# Side-chain replacements in a nanobody designed against UPF0102 protein CAY53_06025

The target was UPF0102 protein CAY53_06025 from Desulfobulbus oralis: MKKPDSRAAGRAGEAAAVRYLQAKGYKILARNFYRAFAEVDIIAQDRDTLVFVEVKARSSARYGSPAEAVTAAKRLRLSKIALEYMMQAGLEQCPARFDVIAVQLDHEGHAMHLEQIENAFETAI

The starting binder was a 120-residue nanobody (VHH): QVQLQESGGGLVQAGGSLRLSCAASGSIFRIQAMGWYRQAPGKEREQVAGISDNGNTYYADSVKGRFTISRDNDTVYLQMNSLKPEDTAVYYCAALAIPPGWGGGVTEYWGQGTQVTVSS

Here is the predicted structure of the unmutated complex.
Amino acid sequence: MKKPDSRAAGRAGEAAAVRYLQAKGYKILARNFYRAFAEVDIIAQDRDTLVFVEVKARSSARYGSPAEAVTAAKRLRLSKIALEYMMQAGLEQCPARFDVIAVQLDHEGHAMHLEQIENAFETAI
Amino acid sequence: QVQLQESGGGLVQAGGSLRLSCAASGSIFRIQAMGWYRQAPGKEREQVAGISDNGNTYYADSVKGRFTISRDNDTVYLQMNSLKPEDTAVYYCAALAIPPGWGGGVTEYWGQGTQVTVSS
Repeated sequence: MKKPDSRAAGRAGEAAAVRYLQAKGYKILARNFYRAFAEVDIIAQDRDTLVFVEVKARSSARYGSPAEAVTAAKRLRLSKIALEYMMQAGLEQCPARFDVIAVQLDHEGHAMHLEQIENAFETAI
Repeated sequence: QVQLQESGGGLVQAGGSLRLSCAASGSIFRIQAMGWYRQAPGKEREQVAGISDNGNTYYADSVKGRFTISRDNDTVYLQMNSLKPEDTAVYYCAALAIPPGWGGGVTEYWGQGTQVTVSS
């Protein structure tokens, strides 16, 4: 059975974010990195800094801001999985930050508007 | 209002060369990057090469040493040498541009695509 359009929008939003980060010179280290309870959409490197990215994609500007805050529970889960990635990759000493990429998609799945919000939230990592 | 137009595609025998070009037309905008993507039937679109406004380049591993991206003003080129049947795809030009007013975002523009077919 065919999946709902929201899955296609999620994939398109992530793809647009990857294209944007690559165009800015980031190295894409991983996509959809997950553990039992959480997922990081994109893990990238901006020079010497690890960047853990949450992608928020939508097709309408009327409902919810793309820059809507990540909940405290989500932030804690993302911090734990980011630390796990860094330990596995041997990058414990690497500077890290969490970014949000907000994407407004057109009907073809292209980014009508894309914003990167650097250091969207603080963590204890 | 901005349009990207690809040209230079076609049919070529393996080992041959093609040069793709992509010209931007319409209202000028601040171009942050331009690049080439390709999509073969049944596959996801993939970045082939990119060039930023400061001249830094990116190449997919599958094309390194064979393809060269270059840019002259609002036109981007892809020189494709030593072509293989695996390079058969629709090639798309794309640009990321910062709109006037610096509203904290970018817009992604795409061309309509040009077919490249490499026969054995």

Numbering runs sequentially along each chain, without an antibody scheme. The site combined a target helix carrying R19, Y20, Q22, A23 and K24 with a loop and strand running from H110 to E115. On the binder, A33 in CDR1 lay against target A23, framework Y37 and W110 flanked target R19, and CDR3 reached both helix and strand.

All structures and binding outcomes here were predicted, and none was checked by experiment. Each mutant was built on and compared with the template, meaning the best design up to that point. Replacements always refer to the binder.

## 1. T107L

In CDR3, T107 rested against target M112 and hydrogen-bonded to its backbone. Leucine in its place was expected to reduce affinity sharply, and the starting design remained the template.

The mutant could not be placed on the target with confidence. Leucine might seem a good partner for methionine, but it has no hydroxyl, so the likely cost was the hydrogen bond, perhaps compounded by extra bulk.

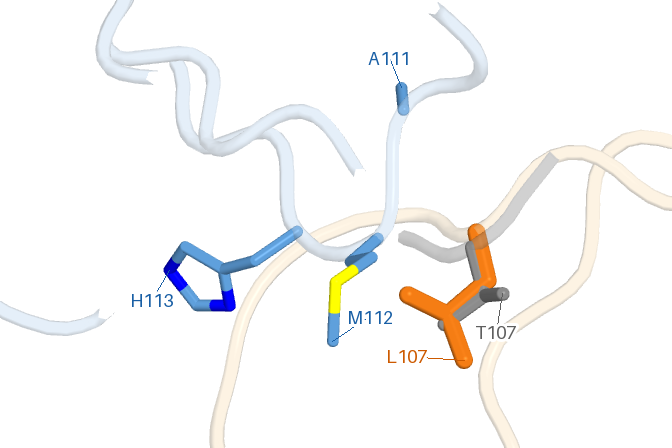
Binder T107L beside target A111, M112 and H113, with the old side chain gray, the new one orange and target residues blue, as in all the close-ups. Throughout, dashed lines are the polar contacts of just the one model drawn; the description keeps to bonds found in a majority of the models.

## 2. L96Q

L96, near the start of CDR3, packed against Y20 on the target helix. With glutamine there, the expected affinity fell, so the replacement was dropped.

No reliable binding pose emerged. An aromatic ring offers a good surface for a nonpolar side chain, and a polar amide was probably a poorer match for it.

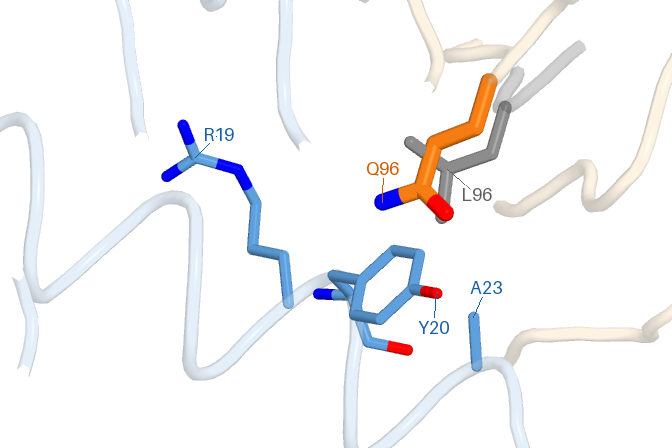
L96Q shown with target R19, Y20 and A23.

## 3. W102Q

W102 in CDR3 had no consistent contact with the target. Changing it to glutamine was expected to enhance affinity, and this mutant became the template.

Q102 lay against target H113 and formed a hydrogen bond with it. A flexible side chain whose amide can donate or accept hydrogen bonds suits histidine, and it apparently reached a partner that the large, rigid indole had missed.

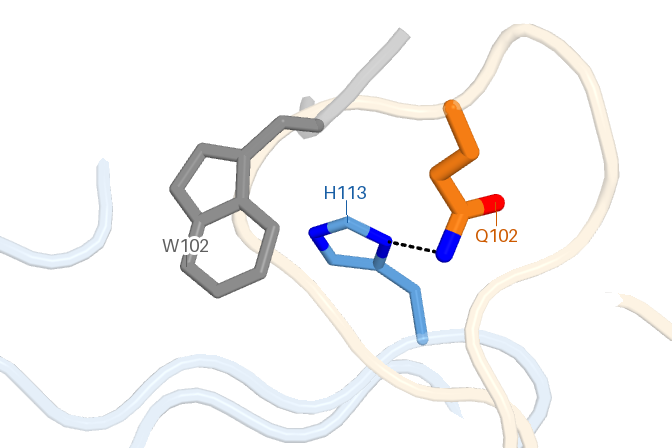
W102Q near target H113, with the old binder superposed on the new pose.

## 4. T107Y

Tyrosine replaced the threonine that touched target M112 and bonded to its backbone. A large reduction in affinity was expected, and the template kept T107.

The model gave no trustworthy complex. Tyrosine does have a hydroxyl, but it sits at the far end of a ring. Together with the leucine result, this suggested that the position needed a small side chain with its polar group close to the main chain.

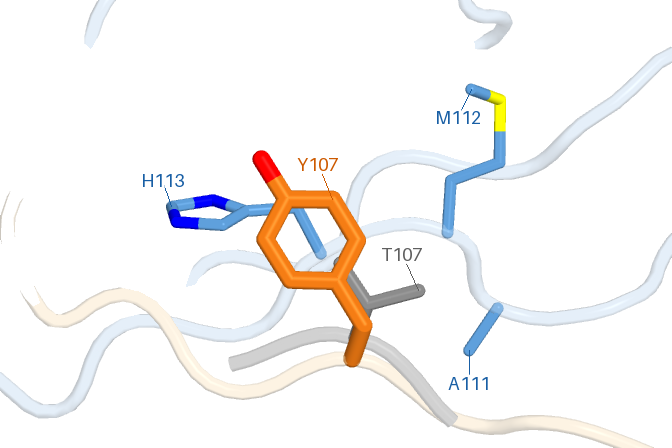
T107Y alongside target A111, M112 and H113.

## 5. T107Q+E108R

This mutant changed both T107, the partner of target M112, and its CDR3 neighbor E108. The glutamate formed a salt bridge with target R19, packed against target A111, and made two hydrogen bonds to the A111 backbone, one through its own backbone. The pair was expected to reduce affinity greatly and was discarded.

The binding mode became uncertain. Arginine would put a positive charge near target R19, while glutamine may have been too long to reproduce threonine's hydrogen bond. Either change could have been enough.

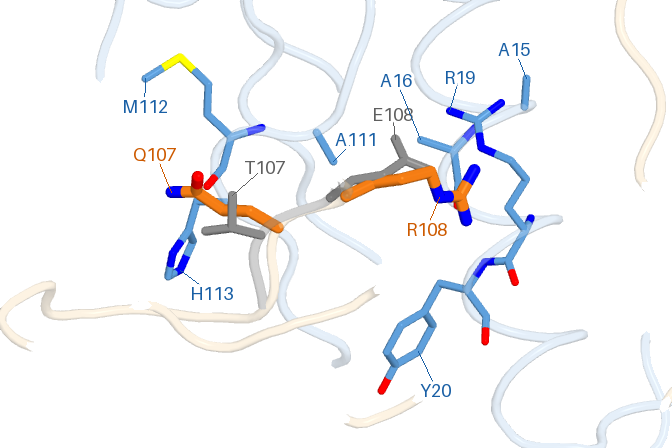
T107Q+E108R superposed on the earlier pose, with target residues including R19, Y20, A111 and M112.

## 6. T107L

Leucine was tried again at 107, now on the template containing Q102, where threonine still bonded to the backbone of target M112. Once more the expectation was a steep reduction in affinity, and threonine stayed.

As before, there was no dependable pose. The added contact with target H113 evidently could not make up for losing T107.

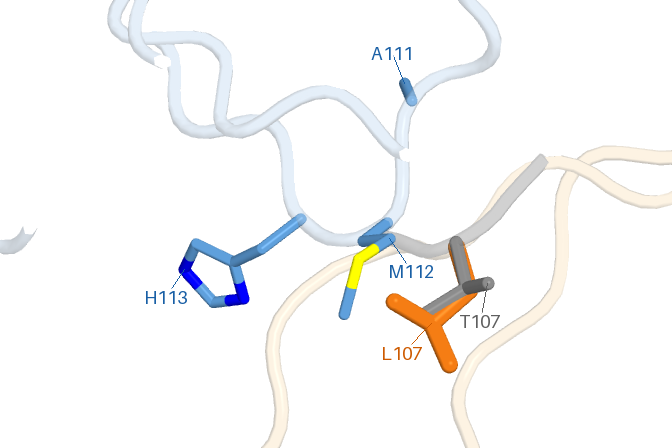
T107L superposed on the earlier pose, next to target A111, M112 and H113.

## 7. L96R+E108F

Here L96, which lay on target Y20, was replaced along with E108, the partner of target R19 and A111. Together they were expected to reduce affinity severely, leaving the template unchanged.

The nanobody had no convincing placement. Arginine introduced charge at a nonpolar contact, and phenylalanine could supply neither a salt bridge nor a side-chain hydrogen bond. Both were plausible causes, and this mutant could not separate them.

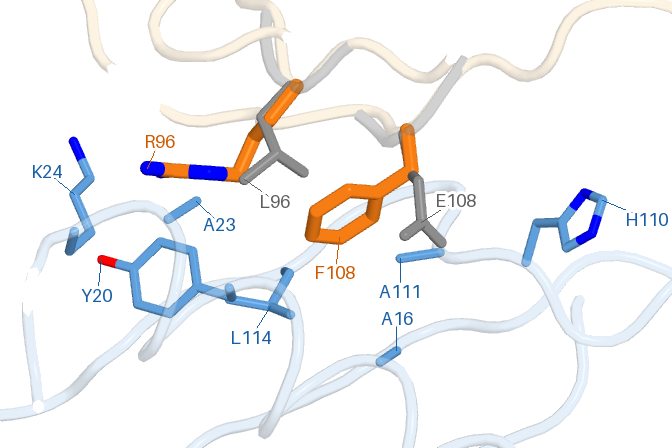
L96R+E108F superposed on the earlier pose, with target residues including Y20, A23, H110 and A111.

## 8. G105S+E108Y

G105 in CDR3 only grazed target H113, L114 and E115, whereas E108 was tied to target R19 and A111. Serine and tyrosine at these positions brought a large expected reduction in affinity, and neither was kept.

The prediction did not settle on a credible complex. Tyrosine removed the negative charge facing target R19, an obvious suspect, but giving position 105 a side chain may also have disturbed the loop.

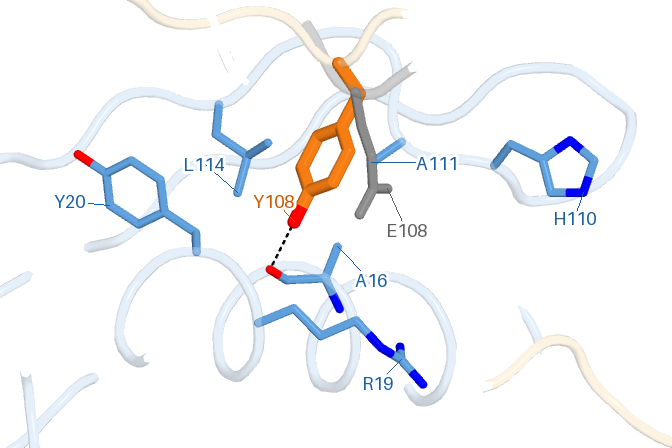
The E108Y replacement among target residues including R19, Y20, H110 and A111.

## 9. L96T

Threonine took the place of the leucine resting on target Y20. This was expected to reduce affinity heavily, so L96 was retained.

No confident pose was found. Threonine is shorter than leucine and partly polar, so it probably covered the ring poorly. Every replacement tried at 96 had added polarity, consistent with a need for hydrophobic packing, although the contacts did not explain why threonine fared worse than glutamine.

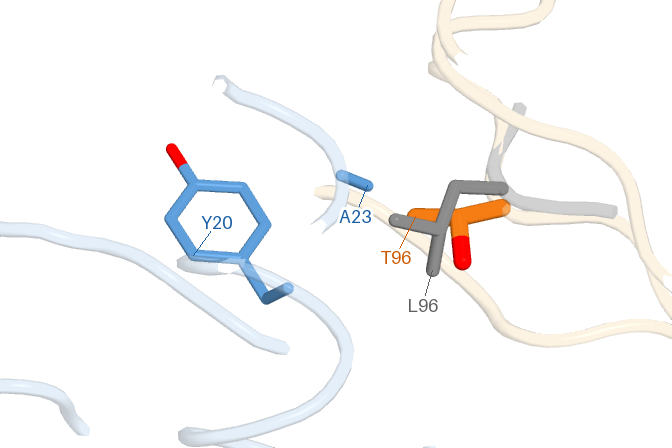
L96T facing target Y20 and A23.

## 10. G104K

G104, another CDR3 glycine, made no lasting contact with the target. Lysine at this position was expected to enhance affinity, and it joined Q102 in the template.

K104 packed against E115 on the target strand. The long side chain probably helped by extending the interface, and its positive charge would suit an acidic neighbor, although no salt bridge was seen.

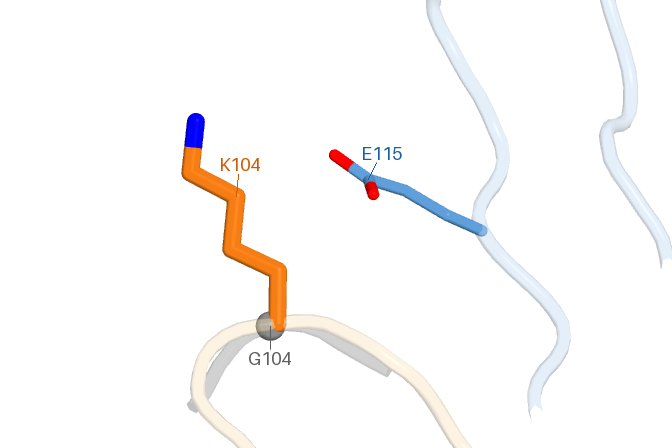
G104K beside target E115.

## 11. G105Q

In the current template, G105 just brushed target H113 and L114. Replacing it with glutamine was expected to reduce affinity drastically, and the glycine stayed.

The complex could no longer be modelled reliably, which the faint original contacts did not explain. Glycine may have allowed a backbone shape or a close approach to the strand that a side chain prevented. This also meant that the outcome of mutant 8 could not be assigned to E108Y alone.

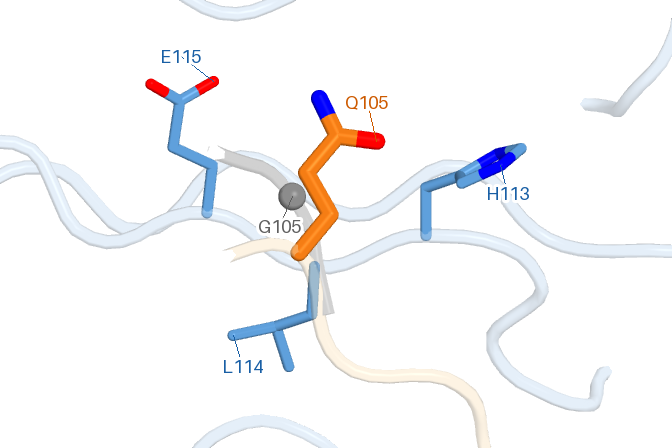
G105Q next to target H113, L114 and E115.

## 12. Q102N

Q102 still packed against target H113, although their hydrogen bond was not evident in this template. Shortening it to asparagine was expected to reduce affinity, so glutamine was kept.

N102 made only marginal contact with the histidine. Asparagine has the same amide but one fewer methylene, which pointed to reach as the important difference.

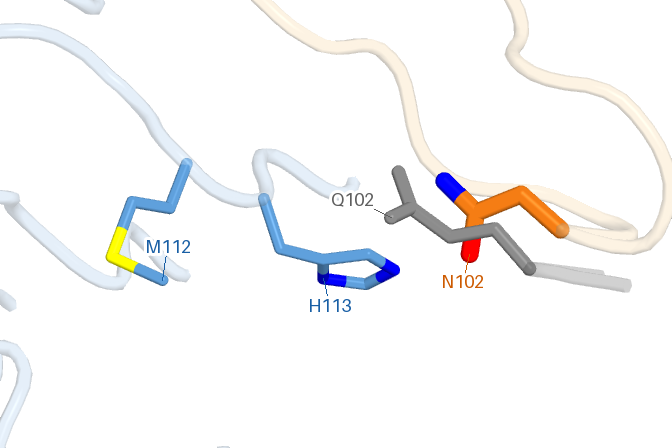
Q102N shown with target M112 and H113.

## 13. V106T

V106 in CDR3 touched both target Y20 and L114, bridging helix and strand, and shared a backbone-to-backbone hydrogen bond with L114. For the threonine mutant, a reduction in affinity was expected, and the template did not change.

T106 kept the backbone bond and the Y20 contact but lost the packing against L114. The two side chains have nearly the same shape, so the likely problem was exchanging a methyl for a hydroxyl in a hydrophobic spot.

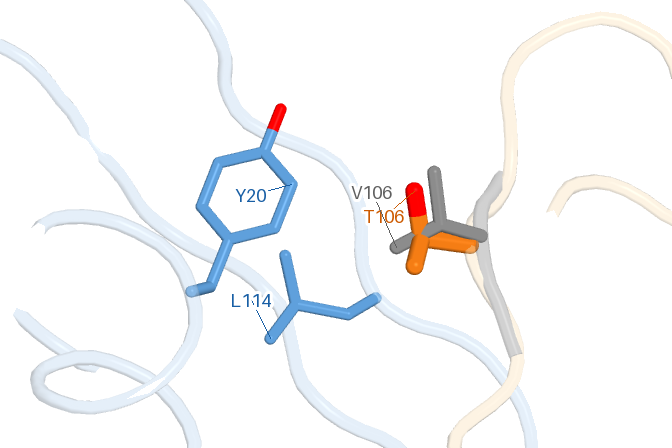
V106T with target Y20 and L114.

## 14. G105F+E108D

Phenylalanine replaced G105, which skimmed target H113 and L114, and aspartate replaced E108, which engaged target R19 and A111. The combination was expected to reduce affinity by a wide margin and was set aside.

No well-defined pose remained. Aspartate kept the charge but may have been too short to serve both partners. However, a large side chain at 105 had already been costly on its own, so this mutant said little about aspartate itself.

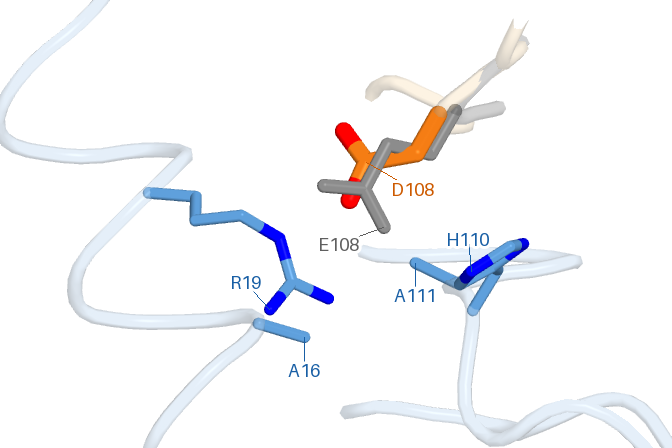
E108D superposed on the earlier pose, near target A16, R19, H110 and A111.

## 15. Q32E+N56R

Q32 in CDR1 hydrogen-bonded to target K24, while N56 in CDR2 had no stable partner on the target. The two replacements together were expected to enhance affinity, and both entered the template.

E32 formed a salt bridge with target K24. R56 packed against target G25 and R47 and formed a salt bridge with target D46, though it also came close to the like charge of R47. Elsewhere, binder S52 and D53 engaged target K24, the latter through another salt bridge, and binder K104 gained a backbone hydrogen bond to target H113. Better charge matching probably explained the gain, but neither replacement was tried alone.

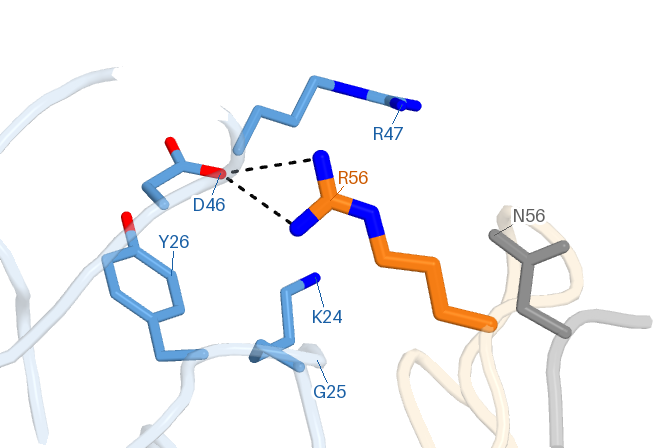
N56R among target K24, G25, Y26, D46 and R47.

## 16. G50D+K104G

G50 in CDR2 had no regular target contact, while K104 packed against target E115 and made a backbone hydrogen bond to H113. Introducing aspartate and restoring glycine was expected to reduce affinity, so neither was carried forward.

D50 touched target A23, and binder Q47 now touched target Q22. G104 kept the backbone bond but lost the E115 contact. That loss fitted the earlier benefit of lysine, although placing a carboxylate against a nonpolar alanine may have cost something too.

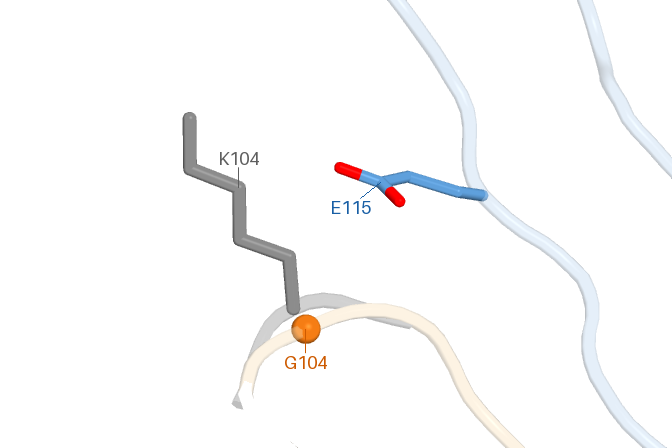
K104G near target E115.

## 17. D53Y+Y58V

Both positions lay in CDR2, where D53 formed a salt bridge with target K24 and Y58 rested on target Q22. Affinity was expected to be reduced by this pair, and the template stood.

Y53 found no steady partner, and the smaller V58 hardly reached Q22. Binder E32 and S52 also lost their interactions with target K24, and R56 lost its salt bridge to target D46. These contacts seemed to depend on one another, though it was unclear which replacement disrupted them.

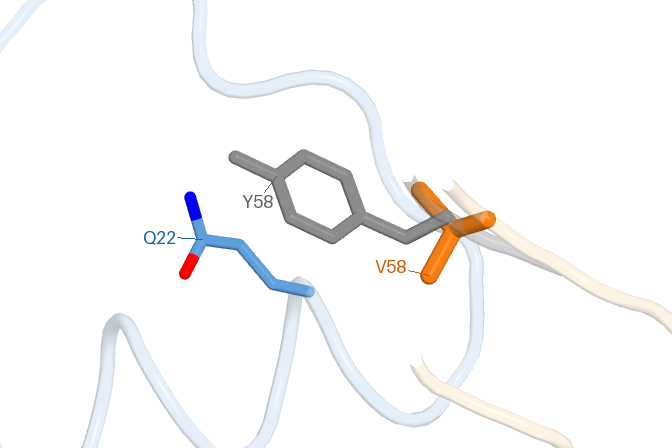
Y58V beside target Q22.

## The final design and what this target wants

The best design overall was mutant 15, carrying Q32E+N56R+W102Q+G104K: QVQLQESGGGLVQAGGSLRLSCAASGSIFRIEAMGWYRQAPGKEREQVAGISDNGRTYYADSVKGRFTISRDNDTVYLQMNSLKPEDTAVYYCAALAIPPGQGKGVTEYWGQGTQVTVSS

Its interface was predicted with confidence, and it was expected to have greatly enhanced affinity over the starting nanobody.

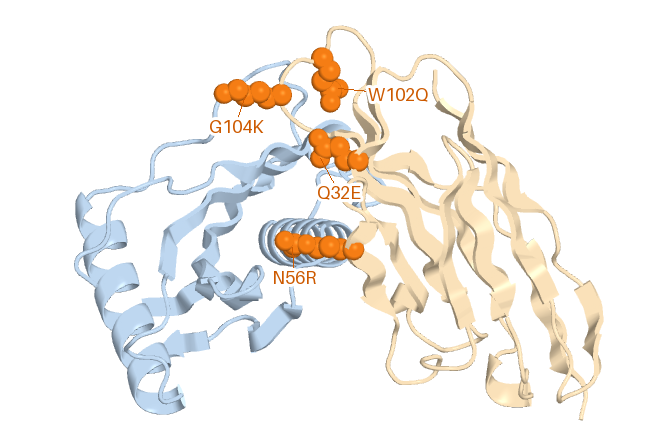
The whole final complex, with the target pale blue, the binder pale orange and side chains that differ from the start as orange spheres.

The predictions favored keeping the CDR3 core intact: glycine at 105, hydrophobic L96 and V106 against target Y20, with V106 also on L114, and a small hydroxyl-bearing T107 at the M112 backbone. E108 linked target R19 and A111 and looked worth preserving, though it was never replaced alone. Binder A33, Y37 and W110 kept their contacts but were not tested.

The gains came around that core, mostly at positions that had lacked a steady partner. The models favored a glutamine at 102 long enough to reach target H113 and a lysine at 104 beside E115. On evidence from paired replacements, they also favored acidic residues at 32 and 53 around target K24, arginine at 56 toward D46, and tyrosine at 58 against Q22.

They argued against polar residues at 96 or 106, larger ones at 105 or 107, a shorter amide at 102, and changes that broke up the salt bridges around target K24 and D46.